The target is ribosome-binding factor A from Gammaproteobacteria.

Target sequence: MPKDFSRTSRLGEQIQREVARMIQFDMKDPRLGLVTLNYVKVAKDLGYADLYFTVMGARGESDAEIRTQTSRILNDAAGYLRSELARILTTRVTPQLRFHYDESMDRGHHLTGLIKRAMAEDALHEKDSDKD

Starting nanobody, numbered sequentially along the chain: QVQLQESGGGLVQPGGSLRLSCAASGFTLPVPQDSWVRQAPGEGREWVSRIKVSDDTTYYADSVKGRFTIARDNVKNTLYLLMDSLKSDDTAVYYCARFTLDEATGFQRYYWGQGTQVTVSS

In silico complex, binder last:
């Protein structure tokens, strides 16, 4: 869990690099929108890797539909991506891949330059004592 | 300093044609793909067309397939969108977007131009 035990963290970074490359250079699904792979979490036993993405689709009004369609396309390709990843990784086990929309962007609130935690512009955490 | 600058928008009648250009400069990282994105009044942004730089594979949204053509000129570092058979619902601000990938770190980033207005009106 801490960074200094981070064999899974290093593996997660490698998976992110290789899968991002494959999505951008190799995947050819015409329905796939503008996808960014933000980060990867690898399970401690190496059974699963959870990959978090954001996407811009062809219809901005239907954000929920674009997220669902993109998740479906990526997860349908997960077996293919895992097979390619297995040829690259040096680990004995290649994690199964699961793709999720990165909802942290929606919960991260606004980030305004160098927002500090204390008295920052963010009205919810740091400003509980202050009437915003 | 990276820059993307669109041009070629304007007012056109239904059935008409336009050619958009996007001049790119200052990019040093690999660019896996370039794309056109549009935003109609009161709507969010939506991708319109993409081209993969490595093999020139092109992709189109269903709403523009058969009417729009994306192309790149690697010598001039310019992206084009040829728009034929324009309809009123093609009215939007059109942006070029360039995706960069740092293969050593995995860092990914989209860059956007300022946009060019396309208005299809009788």
């Amino acid at each position: 869990m801490p960074k200094d035990f981070s064999r899974t963290s290093r593996l997660g970074e490698q998976i992110q690099r290789e899968v991002a490359r494959m999505i951008q250079f190799d995947m050819k699904d015409p329905r796939l929108g503008l996808v960014t792979l933000n980060y990867v979490k690898v399970a401690k036993d190496l059974g699963y890797a959870d990959l978090y993405f954001t996407v811009m689709g062809a219809r901005g009004e239907s954000d929920a539909e674009i997220r669902t369609q993109t998740s479906r396309i990526l997860n349908d390709a997960a077996g293919y991506l895992r097979s390619e990843l297995a040829r690259i990784l040096t680990t004995r086990v290649t994690p199964q891949l699961r793709f999720h929309y990165d909802e942290s962007m929606d919960r991260g609130h606004h980030l305004t330059g160098l927002i500090k935690r204390a008295m920052a512009e963010d009205a919810l955490h740091e400003k509980d004592s202050d009437k915003d | 300093q990276v820059q993307l600058q669109e041009s070629g928008g304007g007012l056109v009648q239904p059935g008409g044609s336009l050619r958009l250009s996007c001049a790119a400069s200052g990019f040093t990282l690999p660019v896996p793909q370039d794309s056109w994105v549009r935003q109609a009044p009161g709507e969010g942004r939506e991708w319109v067309s993409r081209i993969k730089v490595s093999d020139d594979t092109t992709y189109y949204a269903d709403s523009v397939k058969g009417r729009f053509t994306i192309a790149r000129d690697n010598v001039k570092n310019t992206l084009y969108l040829l728009m034929d058979s324009l309809k009123s619902d093609d009215t939007a601000v059109y942006y070029c977007a360039r995706f960069t990938l740092d293969e050593a770190t995995g860092f990914q980033r989209y860059y956007w131009g300022q946009g060019t207005q396309v208005t299809v009106s009788s």

Every structure and binding outcome here is a prediction, and none comes from measurement.

The first variant is Y59M+L101I. The binder's Y59, in CDR2, rests against target K28 and P30, and its L101, in CDR3, against target A20 and R21. With both substitutions in place, the binder is predicted to roughly match the starting design, which remains the parent. M59 keeps only the P30 contact, while I101 touches the same residues as leucine, suggesting some tolerance for other hydrophobic shapes.

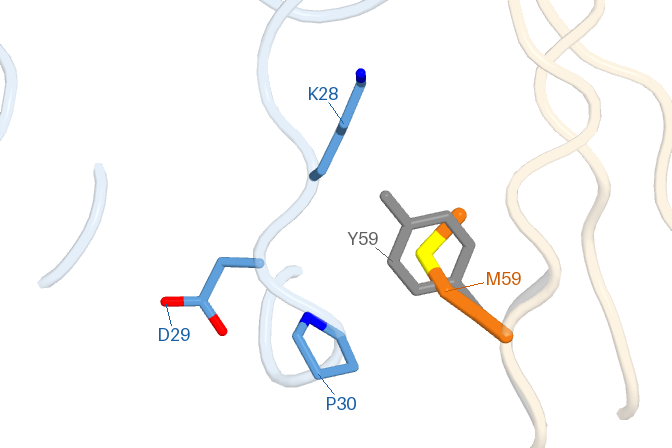
Y59M near target K28, D29 and P30, with the old side chain gray, the new one orange and target residues blue. The close-ups each come from a single predicted structure, whose polar contacts are dashed; the discussion ignores those that don't recur across predictions.

In S54R+Y59I, the same tyrosine changes along with CDR2's S54, which only grazes target F25. The pair yields a binder expected to grip more firmly, and it becomes the parent. R54 lies against F25 and forms a salt bridge with target D26, while I59 keeps both of tyrosine's contacts. The new charge pair may help, though neither substitution is tested alone.

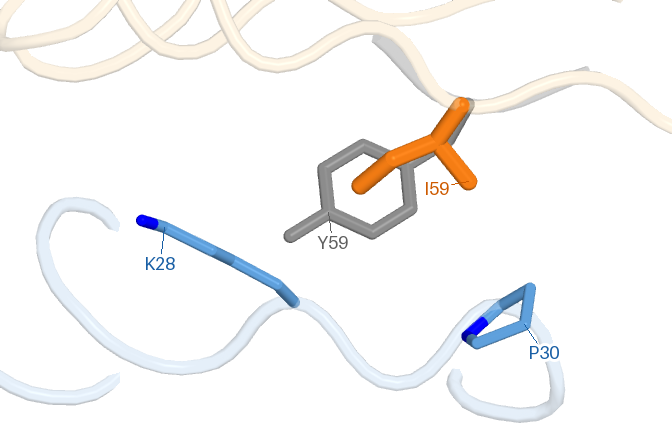
Y59I beside target K28 and P30.

R54E+D55E replaces that arginine and its neighbor D55, which forms a salt bridge with target K28. This variant loses much of its predicted affinity. No reliable bound arrangement emerges, but a negative charge at binder position 54 would plausibly repel target D26.

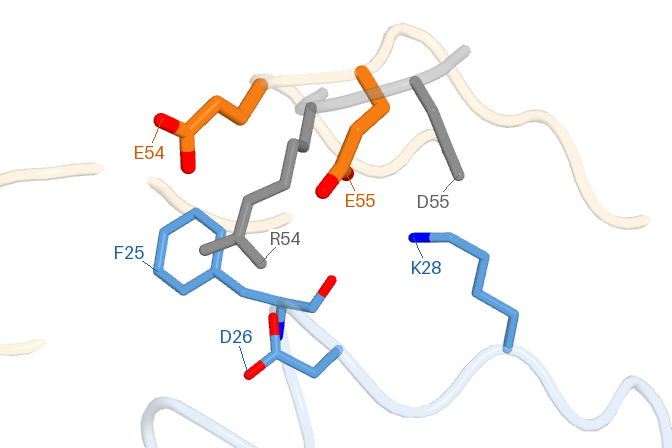
R54E+D55E with target F25, D26 and K28.

T105I+Y110W alters CDR3, where T105 has no stable partner and Y110 brushes target Q24, L34, V35 and T36. The prediction is for tighter binding, and both substitutions carry forward. The binder shifts, with W110 lying against L34 and hydrogen bonding to the V35 backbone. I105 makes no lasting contact, so the likelier contributor is tryptophan, whose broad ring and NH donor suit this target strand.

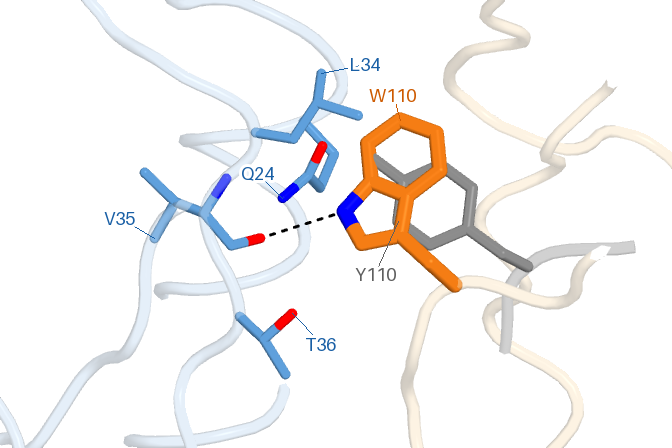
Y110W with target Q24, L34, V35 and T36.

R50V+D55E changes two CDR2 residues: R50 hydrogen bonds to the target backbone at D29 and L32 and leans on L34, while D55 pairs with target K28. With these in place, the binder is predicted to fall far short of the parent. It cannot be placed confidently on the target. Valine's side chain cannot donate hydrogen bonds, which may matter, although D55E could share the blame.

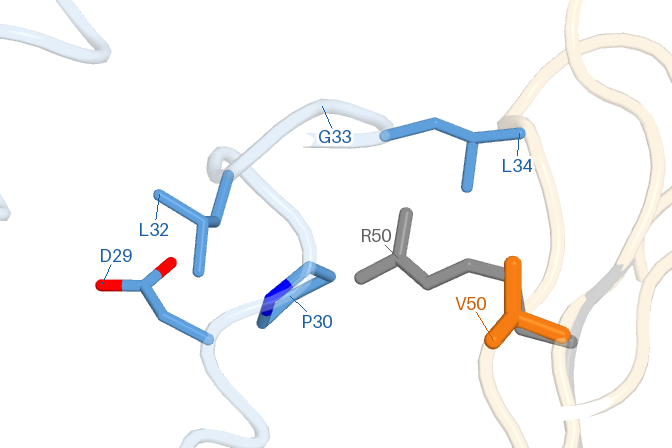
R50V with target D29, P30, L32, G33 and L34.

I59Y+I105T+W110L reverts I59, which touches target K28 and P30, and the unengaged I105, and replaces the tryptophan at target L34 and V35. It yields a binder expected to grip far less firmly. In a shifted pose, Y59 touches only P30 and L110 has no steady partner. Losing tryptophan's packing and hydrogen bond is a likely cost.

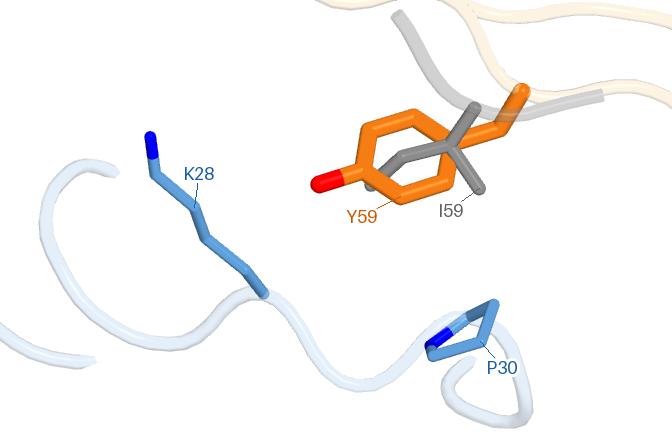
I59Y beside target K28 and P30.

P32W+S35F alters CDR1, where P32 sits against target Q24 and F25, and S35 against target L34. The variant's predicted affinity drops sharply, and its placement is uncertain. Two large aromatic rings may simply not fit where small residues already reach the target.

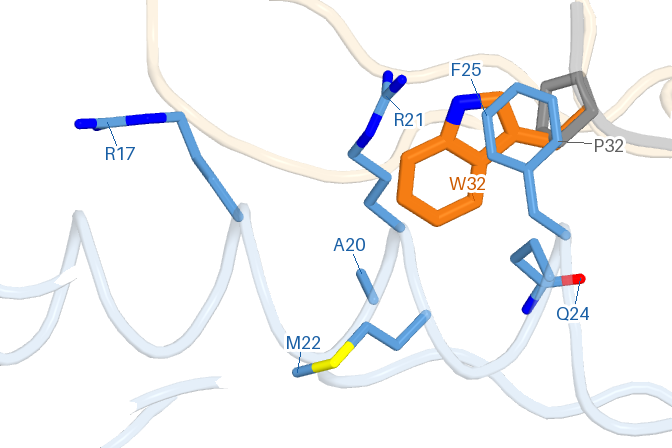
P32W with target R17, A20, R21, Q24 and F25.

Next is K52L+F107Y+W110L. The binder's K52 hydrogen bonds to the target backbone at Q24 and M27 and touches K28, its F107 has no steady contact, and its W110 holds the target strand. Binding is predicted to be looser than the parent's. The binder shifts, L52 retains only K28, and L110 again finds no partner, consistent with leucine being a poor substitute for tryptophan here.

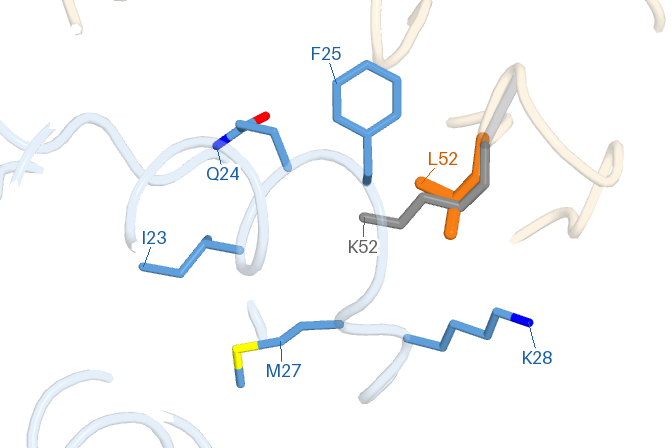
K52L with target I23, Q24, F25, M27 and K28.

F107Q changes only that unengaged CDR3 phenylalanine. With it in place, the binder is predicted to underperform the parent. Q107 makes no stable contact either, but binder L101 loses target F25, and binder E103 switches its salt bridge from target R17 to R21. The effect may be indirect, since contacts at position 107 do not explain it.

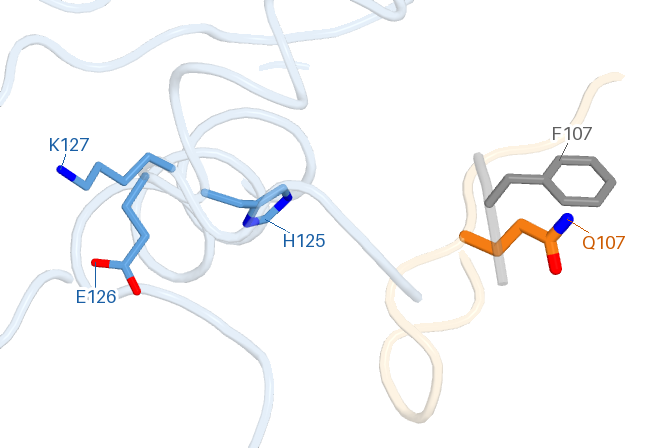
F107Q with target H125, E126 and K127.

D55F+F107R replaces the same phenylalanine and the aspartate paired with target K28. The resulting binder is expected to hold the target less firmly. In a shifted pose, F55 lies against target D26, M27 and K28, and R107 hydrogen bonds to target Q16. These additions may fail to repay the lost salt bridge and the lost hydrogen bond between binder Q33 and target Q24.

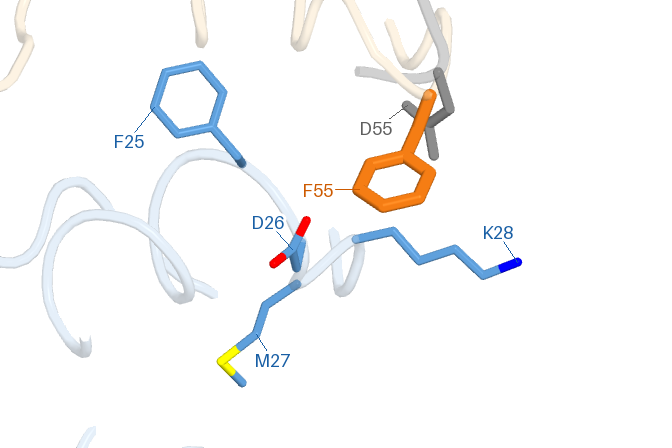
D55F with target F25, D26, M27 and K28.

L101W+F107Y enlarges the leucine resting on target R21 and F25 and adds a hydroxyl to the partnerless F107. This variant loses predicted affinity. W101 meets target R17 instead, binder E103 loses its hold on that arginine, and Y107 only skims target Q16. Tryptophan may be too bulky for leucine's place on the helix.

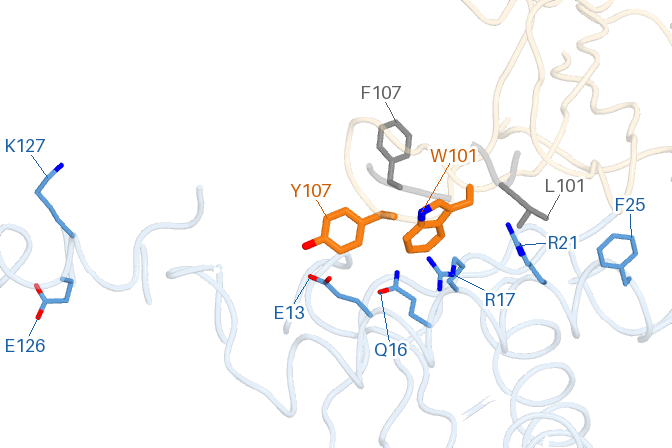
L101W+F107Y with target residues including Q16, R17, R21 and F25.

K52F+I59L+F99V replaces the lysine bonded to the target backbone at Q24 and M27, the isoleucine on target K28 and P30, and CDR3's F99, which touches target Q24. The prediction is a tighter complex, making this the parent. The binder shifts, and F52 trades the hydrogen bonds for packing against target F25 as well as K28. L59 and V99 keep their predecessors' partners, so the aromatic ring is a plausible contributor.

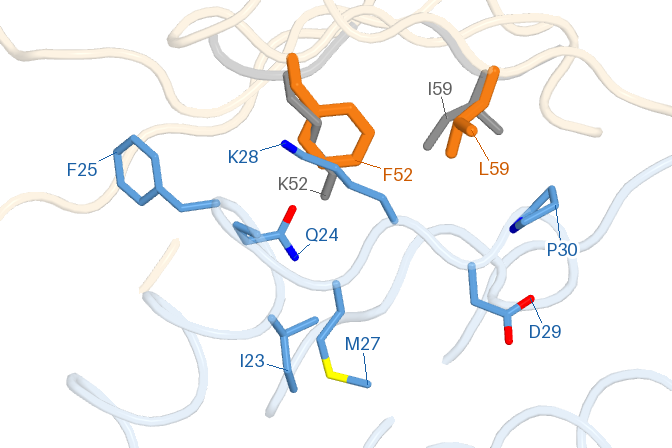
K52F+I59L with target residues including Q24, F25, K28 and P30.

F52K alone returns the ring on target F25 and K28 to lysine. With it in place, the binder is predicted to trail the parent. K52 regains both backbone hydrogen bonds but loses F25, and binder Q33 loses its bond to the target Q24 backbone. This isolates a preference for phenylalanine, perhaps because lysine's bonds do not repay the cost of stripping water from its charge.

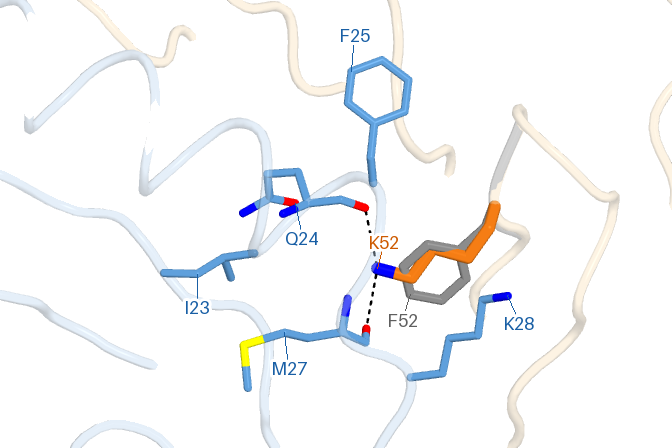
F52K with target I23, Q24, F25, M27 and K28.

I105T restores threonine where isoleucine has no lasting target contact. It yields a binder expected to grip more firmly, and it is carried forward. T105 only grazes target Q16 and R17, but the pose changes: binder G106 hydrogen bonds through its backbone to Q16, and framework W47 gains target P30 and L32, while binder V37 and R45 leave target M56. A small polar residue may let CDR3 settle differently.

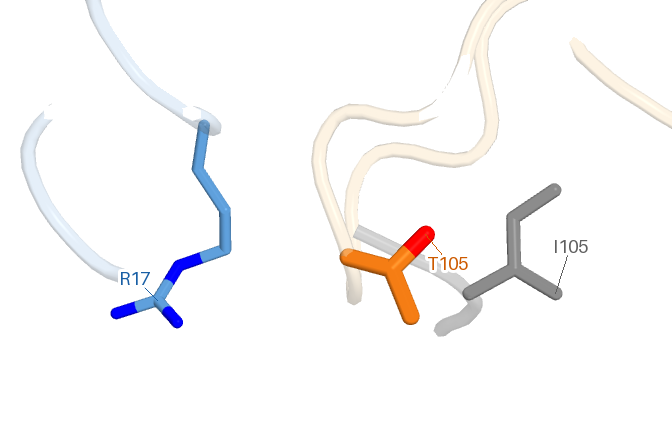
I105T near target R17.

R54K+G106M replaces that glycine and R54, which now rests on target F25 near the like-charged R21. The variant suffers a large loss of predicted affinity. K54 forms a salt bridge with target D26 and M106 touches target E13, Q16 and R17, yet glycine's hydrogen bond disappears, and binder V99 and Q108 stop packing against target Q24. The loop may need glycine's flexibility, though the two effects are not separated.

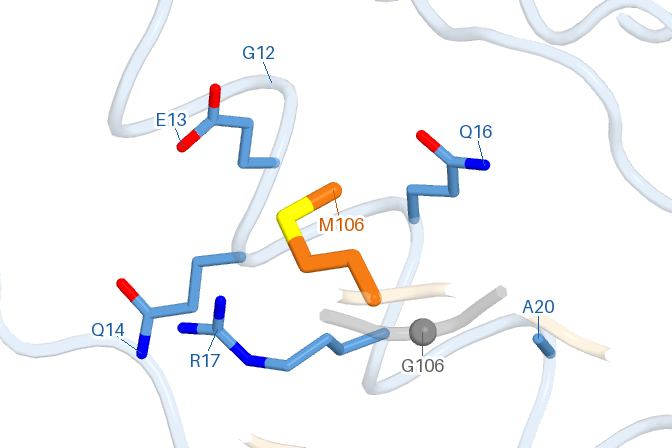
G106M with target residues including E13, Q16 and R17.

In R50K+F52L+L101N, the outgoing arginine bonds to the target backbone at L32 and G33 and touches L34, the phenylalanine rests on target K28, and the leucine on target R21 and F25. Binding is predicted to be far looser. In a shifted pose, K50 keeps the hydrogen bonds but loses L34, L52 keeps K28, and N101 merely brushes target R17 and R21. Reduced nonpolar packing is a likely cause.

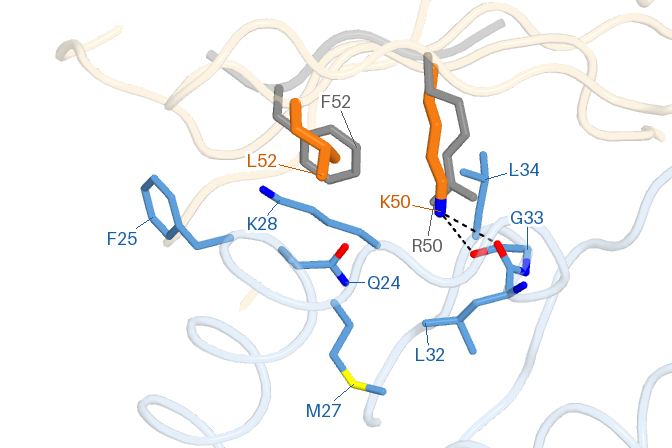
R50K+F52L with target residues including K28, L32, G33 and L34.

L59E+T105V replaces the leucine on target K28 and the threonine skimming target Q16 and R17. With both in place, the binder is predicted to underperform the parent by a wide margin. E59 touches target K28, D29 and P30 and bonds to the D29 backbone, V105 has no steady partner, and the pose shifts. An acid beside D29 may be costly, and valine may share isoleucine's drawback at binder position 105.

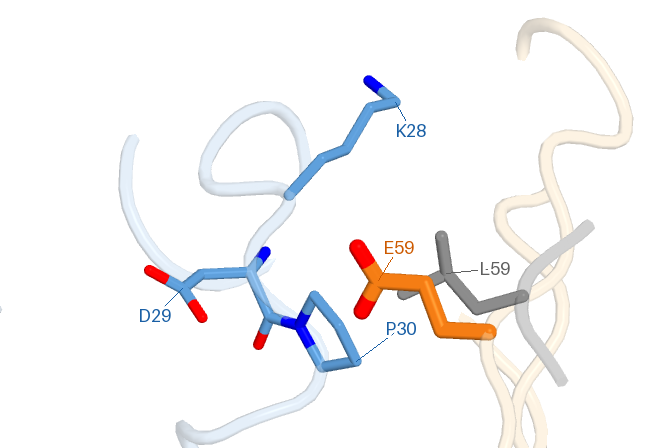
L59E with target K28, D29 and P30.

The best design overall is the parent produced by I105T. It differs from the start by K52F+S54R+Y59L+F99V+Y110W and is predicted to bind far more tightly, with a confidently modelled interface.

Final sequence: QVQLQESGGGLVQPGGSLRLSCAASGFTLPVPQDSWVRQAPGEGREWVSRIFVRDDTTLYADSVKGRFTIARDNVKNTLYLLMDSLKSDDTAVYYCARVTLDEATGFQRWYWGQGTQVTVSS

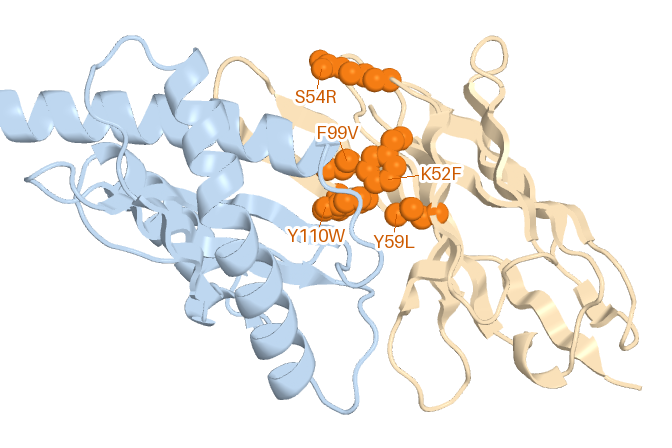
The final complex, with the target pale blue, the binder pale orange and side chains that differ from the start as orange spheres.

The predictions favor a binder that surrounds target K28 with CDR2: an aromatic F52 and an aliphatic L59 against the lysine, and D55 pairing with its charge. Binder R50 both hydrogen bonds to the target loop's backbone and covers L34, while binder R54 rests on target F25. Along the target strand from L34 to L37, the binder's W110 and Q108 combine packing with hydrogen bonds to the backbone, and framework E46, W47 and W112 engage the target from M56 to R59. The target helix bearing R21, Q24 and F25 appears to suit compact nonpolar side chains, supplied by binder P32, V99 and L101.

In CDR3, single substitutions favor threonine over isoleucine at 105 and phenylalanine over glutamine at 107, which touches target E121 in the final design. The other warnings come from combined substitutions and are less certain. In the binder, the predictions favor avoiding acids at 54 and 59, replacement of R50 or D55, added bulk at 32, 35, 101 and 106, a polar residue at 101, and leucine at 110.